The target is the large ribosomal subunit protein uL23 from Planctomycetota: MDDYNIIIRPLITEQGMHFANVKGAYSFEVNKRANKTQIKNAVERIYNVKVQKVRTANRKGKYRRKGRNYGMTPSWKKAVVVLDPDFHIDLF

The starting binder is an antibody Fv: VH: EVQLVESGGGLVQPGGSLRLSCAASGFTFDYSGMDWVRQAPGKGLEWVADVNTYNGKIIYNQRFKGRFTLSVDRSKNTLYLQMNSLRAEDTAVYYCARGSLLTRARDYWGQGTLVTVSS VL: DIQMTQSPSSLSASVGDRVTITCKASQDVYFFLAWYQQKPGKAPKLLIYSIDNLLTGVPSRFSGSGSGTDFTLTISSLQPEDFATYYCQQGLRTPYTFGQGTKVEIK

Here is the predicted structure of the unmutated complex.
Amino acid sequence: MDDYNIIIRPLITEQGMHFANVKGAYSFEVNKRANKTQIKNAVERIYNVKVQKVRTANRKGKYRRKGRNYGMTPSWKKAVVVLDPDFHIDLF
Amino acid sequence: EVQLVESGGGLVQPGGSLRLSCAASGFTFDYSGMDWVRQAPGKGLEWVADVNTYNGKIIYNQRFKGRFTLSVDRSKNTLYLQMNSLRAEDTAVYYCARGSLLTRARDYWGQGTLVTVSS
Amino acid sequence: DIQMTQSPSSLSASVGDRVTITCKASQDVYFFLAWYQQKPGKAPKLLIYSIDNLLTGVPSRFSGSGSGTDFTLTISSLQPEDFATYYCQQGLRTPYTFGQGTKVEIK
């Protein structure tokens, strides 16, 4: 699985910026089929860093209207990646 | 308040040298990507170089290889661009910008300093 | 180097119009795609990062979309203050590169 098919996008929130600066922990949307090792290796290759650990959680879709019809958006997978203390990825 | 203030621009002869400065304040300097980006009059934007201020790693646009040198003084929160062997095509406004290494977008830019290379 | 090609190079539109600017990369740039606004005599200003994320403080009439090599900036209802030049930028590989710009003029 290609690294950019594993790491779909970074998740940047106000709380996430604080945790990145203080704890070296960065949140991503990831492929639902990716395991922690694949996520670790992808982040290390994309950002040239060492990853200490990865935590994952499955997230529910959101209720959404499509015209006069209703449905749930697909579920997705969140990863929180903790870097080795010697490494940092800048946010805004 | 984030501030990036460029200075050191001016008129210089072809073959000359110039050192640009970017004084940064209002954010944690040691955790930022810092860039130089230039814009020739009436033209688009061209990335020059960046530094990861955390680990000091510098990456240059290869078209400026050997002529431009980026450096950082962490005690003054200041980014420098040493430009040597200047040519007329180096005439541009030079911007200092803060960048995210995560997204590699530049969320804050200084107002720029004009470099004119002319006889 | 990754080439970024914008179209159109310029456009004129009326206040209230929906404006669409496209950006094509010479190769897949994944999520490393940003949009900037630049007004005459001013520094560029980041609008959108990672394809579709609006920077805090940017009006909601701006939106981004696309994937792979094809990306779009949309202004849903053009306002007089939106007169500017817009640039896309890739951040996948150095040298980081910008599109040539799209000048938006208000009729």
């Amino acid at each position: 699985m290609d690294d950019y098919n594993i790491i779909i996008r970074p998740l940047i929130t106000e709380q996430g910026m604080h945790f990145a600066n203080v704890k070296g922990a960065y949140s991503f949307e990831v492929n639902k089929r990716a395991n922690k090792t694949q996520i670790k290796n992808a982040v290390e290759r994309i950002y040239n860093v060492k990853v200490q650990k990865v935590r994952t959680a499955n997230r529910k879709g959101k209720y959404r209207r499509k015209g006069r019809n209703y449905g749930m958006t697909p579920s997705w997978k969140k990863a929180v990646v903790v870097l080795d203390p010697d490494f940092h990825i800048d946010l805004f | 308040e984030v501030q990036l203030v460029e200075s050191g621009g001016g008129l210089v002869q072809p073959g000359g040298s110039l050192r640009l400065s970017c004084a940064a304040s209002g954010f944690t300097f040691d955790y930022s990507g810092m860039d130089w980006v230039r814009q020739a009059p009436g033209k688009g934007l061209e990335w020059v170089a960046d530094v990861n201020t955390y680990n000091g790693k510098i990456i240059y646009n290869q078209r400026f290889k050997g002529r431009f040198t980026l450096s950082v003084d962490r005690s003054k929160n200041t980014l420098y661009l040493q430009m040597n062997s200047l040519r007329a095509e180096d005439t541009a406004v030079y911007y200092c910008a803060r960048g995210s290494l995560l997204t590699r977008a530049r969320d804050y830019w200084g107002q720029g300093t004009l470099v004119t290379v002319s006889s | 180097d990754i080439q970024m090609t914008q179209s159109p190079s310029s456009l004129s539109a009326s206040v209230g119009d929906r404006v669409t600017i496209t950006c094509k990369a010479s190769q897949d740039v994944y999520f490393f795609l940003a949009w900037y606004q630049q007004k005459p005599g001013k520094a560029p200003k980041l609008l959108i990062y990672s394809i579709d994320n609006l920077l805090t403080g940017v009006p909601s009439r701006f939106s981004g979309s696309g994937s792979g090599t094809d990306f779009t900036l949309t202004i849903s209802s053009l306002q007089p203050e939106d007169f500017a030049t817009y640039y896309c930028q890739q951040g996948l590989r150095t040298p980081y590169t910008f599109g040539q710009g799209t000048k938006v003029e208000i009729k």

The site combines the target's C-terminal loop, Pro85 to Phe92, with helical Tyr4, Ile46 and Tyr47, the stretch from Ile7 to Ile12, and Phe28. At the start, CDR-H3 hydrogen-bonds to Asp90 and sets VH Leu102 among hydrophobic side chains, while CDR-L1 covers Tyr4, Arg9 and Pro10. Antibody residues are labelled VH or VL and numbered sequentially along each chain; unlabelled residues belong to the target. All structures and outcomes here are computed, and none has been measured.

## Mutant 1: VH 31 and 33, VL 31

With VH Y31F, VH G33L and VL F31H, the antibody is predicted to bind worse, and the starting design stays. Originally, VH Tyr31 rests on His88, the VH Gly33 backbone bonds to Asp90, and VL Phe31 covers Arg9 and Pro10. The mutant has no reliable placement, so the cause cannot be traced.

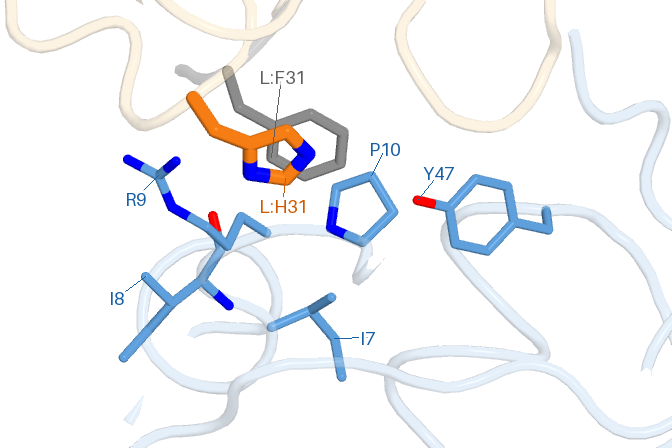
VL F31H beside Ile7 to Pro10 and Tyr47, with the old side chain gray, the new one orange and target residues blue. The close-ups each come from a single predicted structure, whose polar contacts are dashed; the text follows the consensus of the predictions, so the two can differ.

## Mutant 2: VL 30 and 55

VL Y30H and L55Q strengthen the modelled interaction, and both are carried forward. VL His30 lies against Tyr4 as the tyrosine did, so a smaller aromatic ring seems sufficient. Neither residue at VL 55 holds a steady contact, and the contacts leave the gain unexplained.

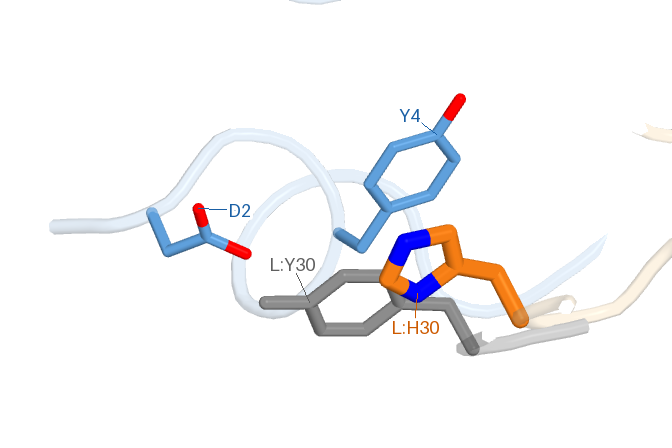
VL Y30H with Asp2 and Tyr4.

## Mutant 3: VL 31 and 53

VL F31Q with N53Y is predicted to bind far worse than the best design so far, and is discarded. VL Phe31 had covered Ile8, Arg9 and Pro10, while VL Asn53 only grazed Arg9. No dependable pose emerges, but replacing a broad nonpolar ring with a polar amide is a plausible cause.

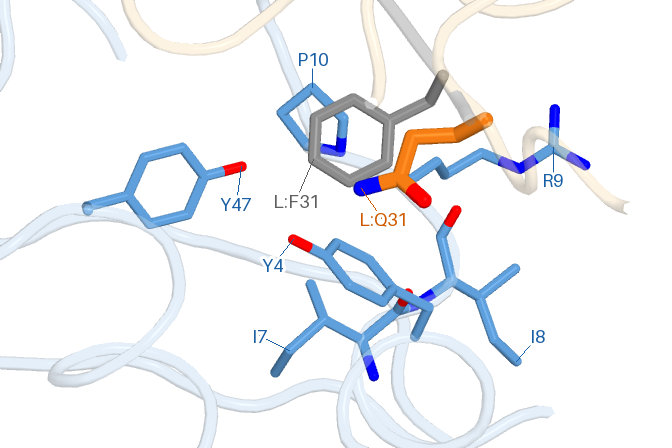
VL F31Q with Tyr4, Ile7 to Pro10 and Tyr47.

## Mutant 4: VH 31, VL 53

VH Y31K and VL N53V make binding more likely, by the model, and both are kept. VH Lys31 leans on His88, which the tyrosine no longer held steadily, and VL Val53 gives up a faint touch on Arg9. The VH Gly33 backbone regains its bond to Asp90, VL Phe31 reaches Ile7, and VL Phe32 reaches Ile46. The benefit may lie in this broader fit.

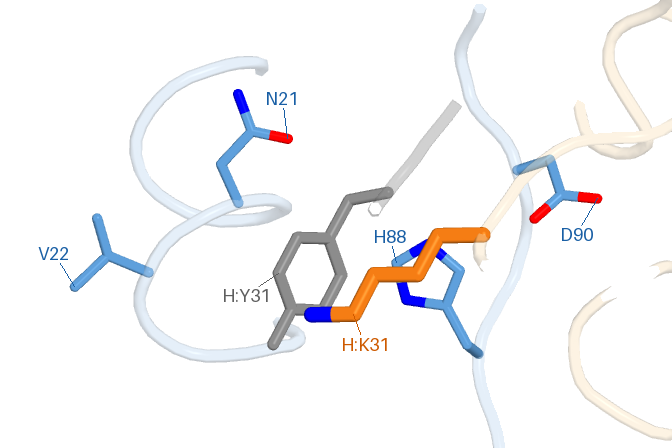
VH Y31K with Asn21, Val22, His88 and Asp90.

## Mutant 5: VH 31, VL 31

The modelled interaction gets weaker with VH K31D and VL F31Y, so neither stays. Both add hydrogen bonds, VH Asp31 to His88 and VL Tyr31 to Tyr47. However, the Ile7 contact goes, as do the bonds from VH Gly33 and VH Leu101 to Asp90 and from VH Tyr54 to Pro85. New polar contacts apparently fail to repay a looser hold on the C-terminal loop.

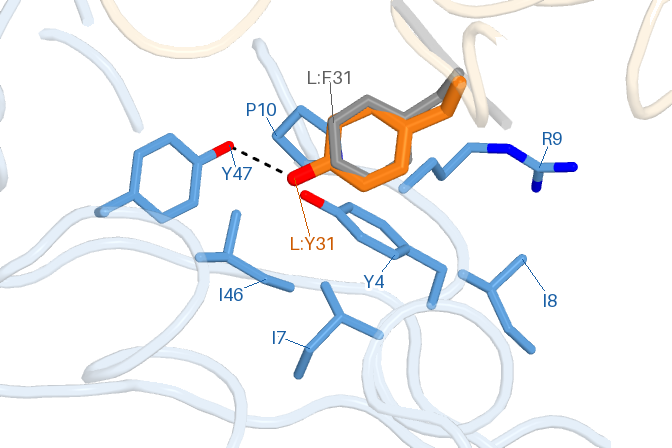
VL F31Y with Tyr4, Ile7 to Pro10, Ile46 and Tyr47.

## Mutant 6: VH 31 and 101

VH K31R plus L101F leaves predicted binding about the same and is not adopted. VH Arg31 merely brushes His88 and its surroundings, and VH Tyr54 loses Phe87. VH Phe101 keeps the leucine's packing and backbone bond with Asp90. A bond between main chains needs no particular side chain, which may explain the tolerance.

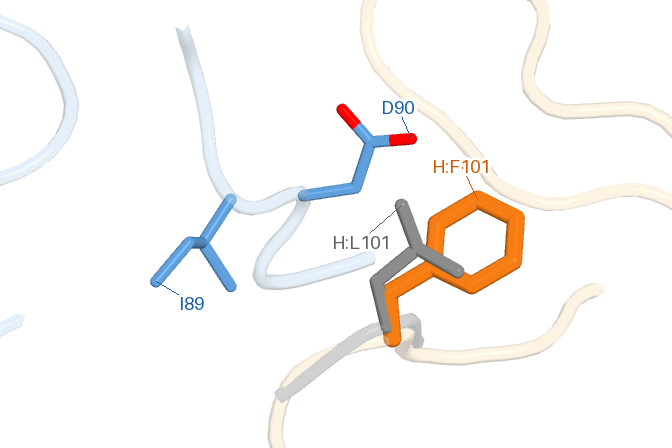
VH L101F with Ile89 and Asp90.

## Mutant 7: VH 54 and 100

VH Y54R and S100L give a mutant that is less likely to bind, by the model, and are dropped. VH Arg54 bonds to His88 but abandons the tyrosine's contacts with Pro85, Asp86 and Phe87. VH Leu100 loses the serine's bonds to the Asp90 and Leu91 backbone. The pose shifts and VH Leu101 releases Asp90, suggesting that one or both original residues help seat the loop.

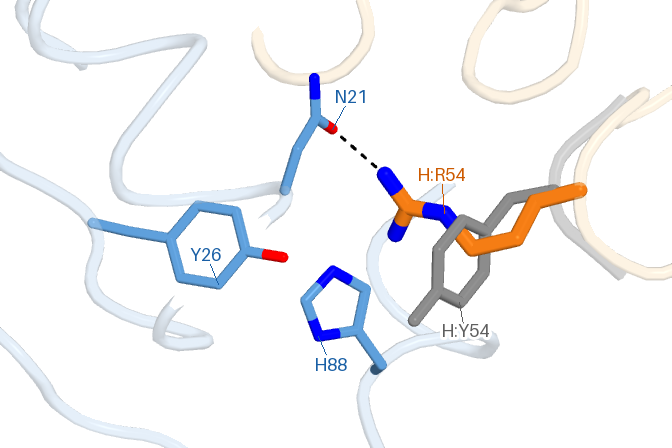
VH Y54R with Asn21, Tyr26 and His88, the old binder laid onto the new pose.

## Mutant 8: VL 49 and 92

Predicted binding is worse with VL Y49H and L92K, and the best design so far stands. The framework residue VL Tyr49 lay against Ile12, which the shorter histidine hardly reaches. VL Lys92 still meets Tyr4, but brings a charge where leucine offered only hydrocarbon. Either change could erode nonpolar packing.

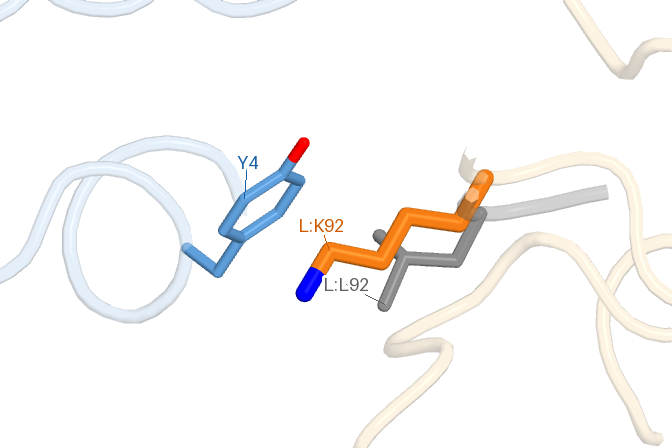
VL L92K with Tyr4.

## Mutant 9: VH 54 and 103

VH Y54F with T103V is predicted to bind better and becomes the best design so far. VH Phe54 keeps the ring against Asp86, Phe87 and His88 while giving up the bond to Pro85. VH Val103 packs against Pro10, Ile12 and Phe92, where threonine made only glancing contact. Exchanging its hydroxyl for a methyl plausibly suits this oily patch, even though VH Ser100 loses its bond to Asp90.

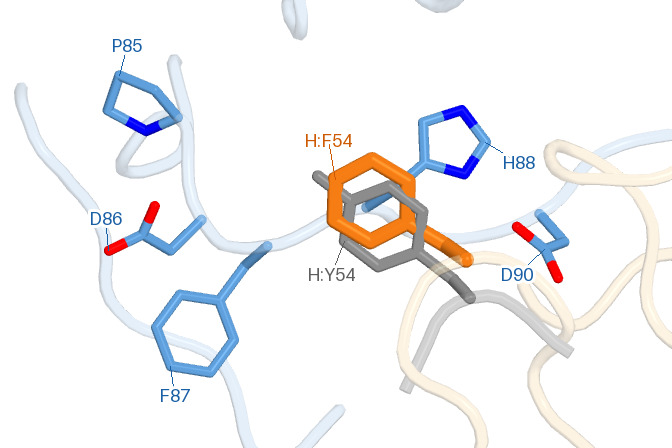
VH Y54F with Pro85 to His88 and Asp90.

## Mutant 10: VH 101, 106 and 107

Together, VH L101T, R106F and D107G strengthen the modelled interaction, and all are carried forward. VH Thr101 keeps the main-chain pairing with Asp90 and adds a bond to that residue's backbone. VH 106 has no steady contact before or after. VH Gly107 largely withdraws from Phe92, and VH Tyr108 takes over there.

VH Arg98 also forms a salt bridge with Asp90, and VH Ser100 regains its bond, though a few contacts fade, including that of VH Leu102 with Ile12. Removing VH Asp107 may free the arginine for the target, but no edit is tested alone.

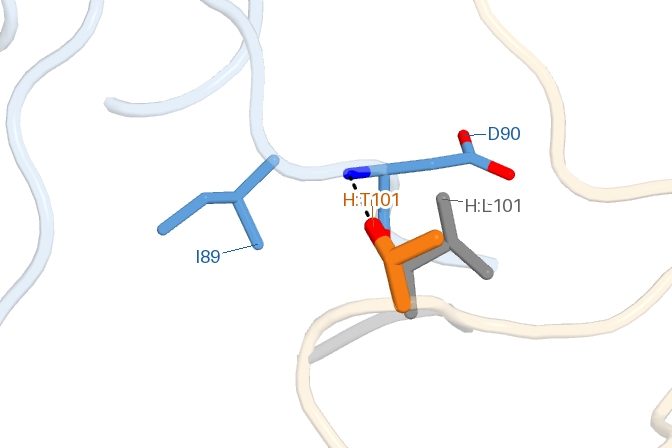
VH L101T with Ile89 and Asp90.

## Mutant 11: VH 33, VL 30

VH G33R and VL H30K make no real difference to predicted binding and are set aside. VH Arg33 skims Asp90, as glycine did. VL Lys30 stays on Tyr4 and gains a salt bridge with Asp2, but VH Arg98 loses its bridge and VH Lys31 leaves His88. The gains and losses may cancel.

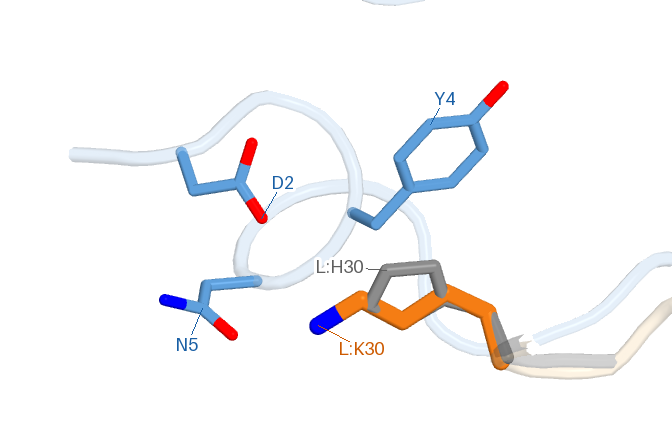
VL H30K with Asp2, Tyr4 and Asn5.

## Mutant 12: VH 104 and 107

With VH R104L and G107V, binding is far less likely, by the model, and neither is kept. VH Arg104 had bonded to the Ile46 backbone, which leucine's side chain cannot do. VH Val107 contacts Phe92, while VH Tyr108 loses it. The missing arginine bond and the rearrangement around Phe92 could both contribute.

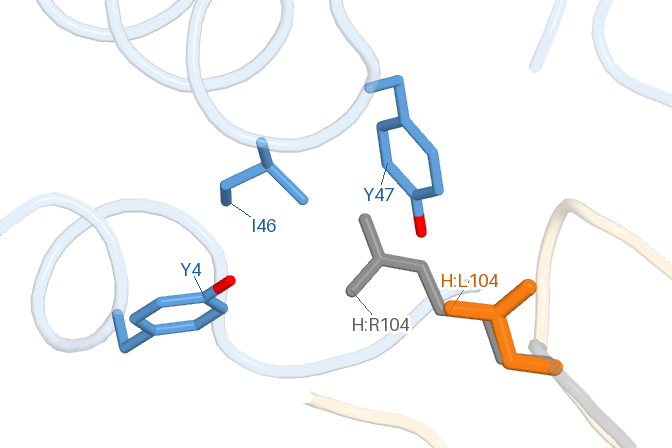
VH R104L with Tyr4, Ile46 and Tyr47.

## Mutant 13: VH 99 and 101

The modelled interaction holds roughly level with VH G99A and T101Q, so the best design so far is unchanged. VH Ala99, like glycine, scarcely meets the target. VH Gln101 preserves the threonine's bonds to Asp90 and adds packing, while VH Ser100 loses its bond. Again, VH 101 appears to work largely through its backbone.

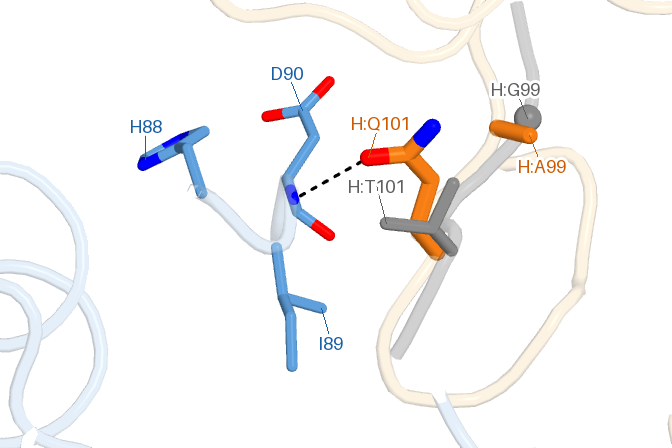
VH T101Q and G99A with His88, Ile89 and Asp90.

## Mutant 14: VL 31 and 92

VL F31L plus L92F is predicted to bind far worse and is left behind. VL Leu31 retains Arg9 but loses Ile8 and Pro10, and VL Phe92 meets Tyr4 as leucine did. The backbone bond from VH Leu102 to Tyr47 also disappears. Hydrophobicity alone seems insufficient at VL 31, where a flat ring covers more surface.

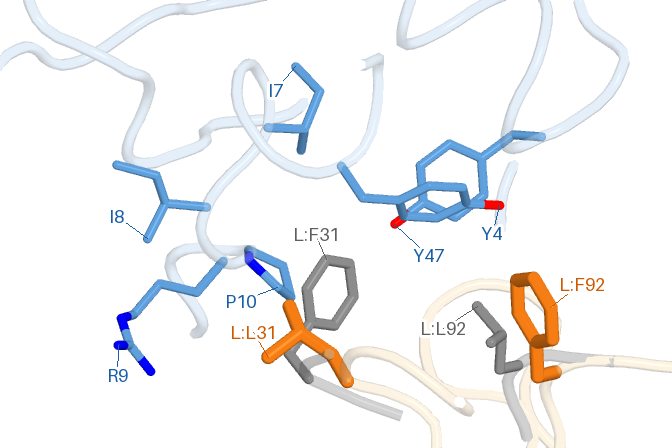
VL F31L and L92F with Tyr4, Ile7 to Pro10 and Tyr47.

## Mutant 15: VH 33 and 107

VH G33Y and G107L weaken the modelled interaction and are not retained. VH Tyr33 gains a backbone bond to Asp90, but VH Phe54 loses Phe87. VH Leu107 settles on Phe92 as VH Val103 and VH Tyr108 come away. As with valine, a side chain at VH 107 seems to compete with its neighbours for that ring.

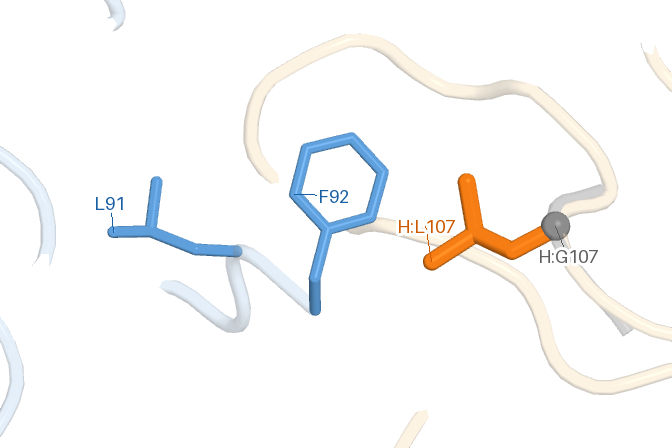
VH G107L with Leu91 and Phe92.

## Mutant 16: VH 98 and 102

By the model, VH R98K with L102E is less likely to bind, and both are dropped. VH Lys98 keeps the Asp90 salt bridge and adds a bond to the Leu91 backbone. VH Glu102 preserves the leucine's backbone bonds but loses Phe28. Placing a carboxylate among Pro10, Tyr47, Ile89 and Leu91 is the likelier cost, since burying a charge strips away its water.

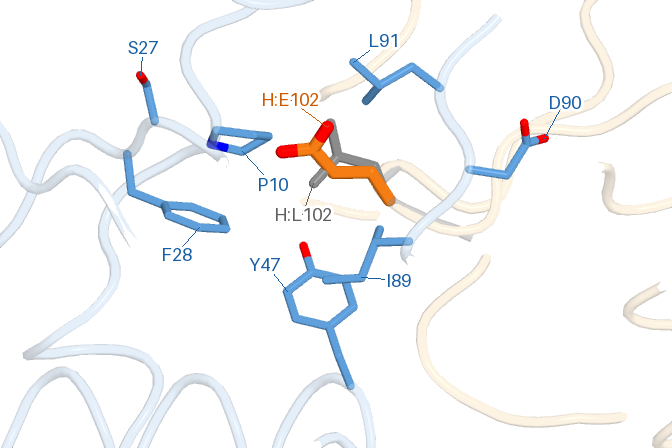
VH L102E with Pro10, Ser27, Phe28, Tyr47 and Ile89 to Leu91.

## Mutant 17: VH 54 and 100

VH F54Y and S100Y are predicted to bind worse, so neither is adopted. VH Tyr54 bonds to the Asp86 backbone and stays on Phe87 and His88. VH Tyr100 contacts Leu91 and Phe92 but forfeits the serine's bond to Asp90, and VH Val103 and VH Tyr108 lose Phe92. As with leucine, bulk at VH 100 probably crowds the loop.

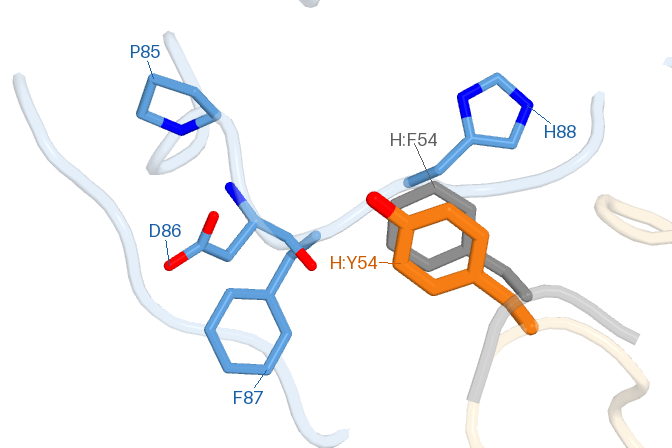
VH F54Y with Pro85 to His88.

## What the target wants

The overall best is mutant 10, which carries VH Y31K, Y54F, L101T, T103V, R106F and D107G with VL Y30H, N53V and L55Q. It is predicted to bind far better than the start, with a confidently modelled interface.

Its sequence is: VH: EVQLVESGGGLVQPGGSLRLSCAASGFTFDKSGMDWVRQAPGKGLEWVADVNTFNGKIIYNQRFKGRFTLSVDRSKNTLYLQMNSLRAEDTAVYYCARGSTLVRAFGYWGQGTLVTVSS VL: DIQMTQSPSSLSASVGDRVTITCKASQDVHFFLAWYQQKPGKAPKLLIYSIDVLQTGVPSRFSGSGSGTDFTLTISSLQPEDFATYYCQQGLRTPYTFGQGTKVEIK

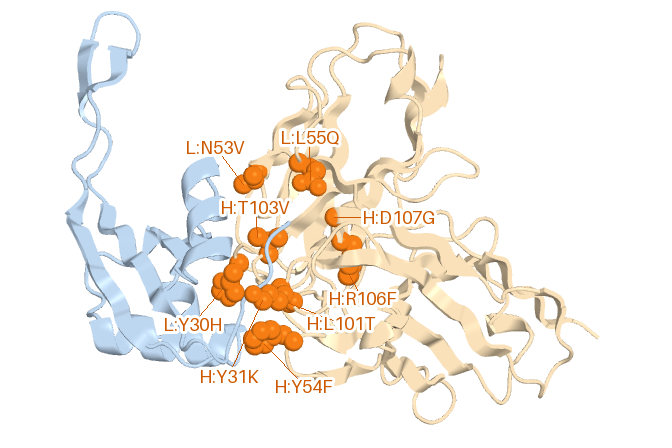
The whole final complex, with the target pale blue, the binder pale orange and side chains that differ from the start as orange spheres.

Because edits came in groups, preferences at single positions are inferences. The predictions favor a CDR-H3 that holds Asp90 through a positive charge at VH 98, a small polar serine at VH 100 and the backbone of VH 101 and 102. VH 101 accepts varied side chains, whereas VH 102 suits a hydrophobic one that fits among Pro10, Phe28, Tyr47, Ile89 and Leu91. VH Arg104 supplies a bond to the Ile46 backbone. Phe92 is best met by VH Val103, VH Tyr108, VL Leu46 and VL Tyr49, with glycine at VH 107 leaving room.

Around this core, the predictions favor phenylalanine at VL 31 over Ile8 to Pro10, and an aromatic ring at VH 54 with VH Lys31 beside His88. VL His30, VL Phe32 and VL Leu92 cover Tyr4. They disfavor replacing VL Phe31, adding bulk at VH 100 or 107, burying charge at VH 102, and gaining a peripheral polar contact at the expense of the hold on Asp90.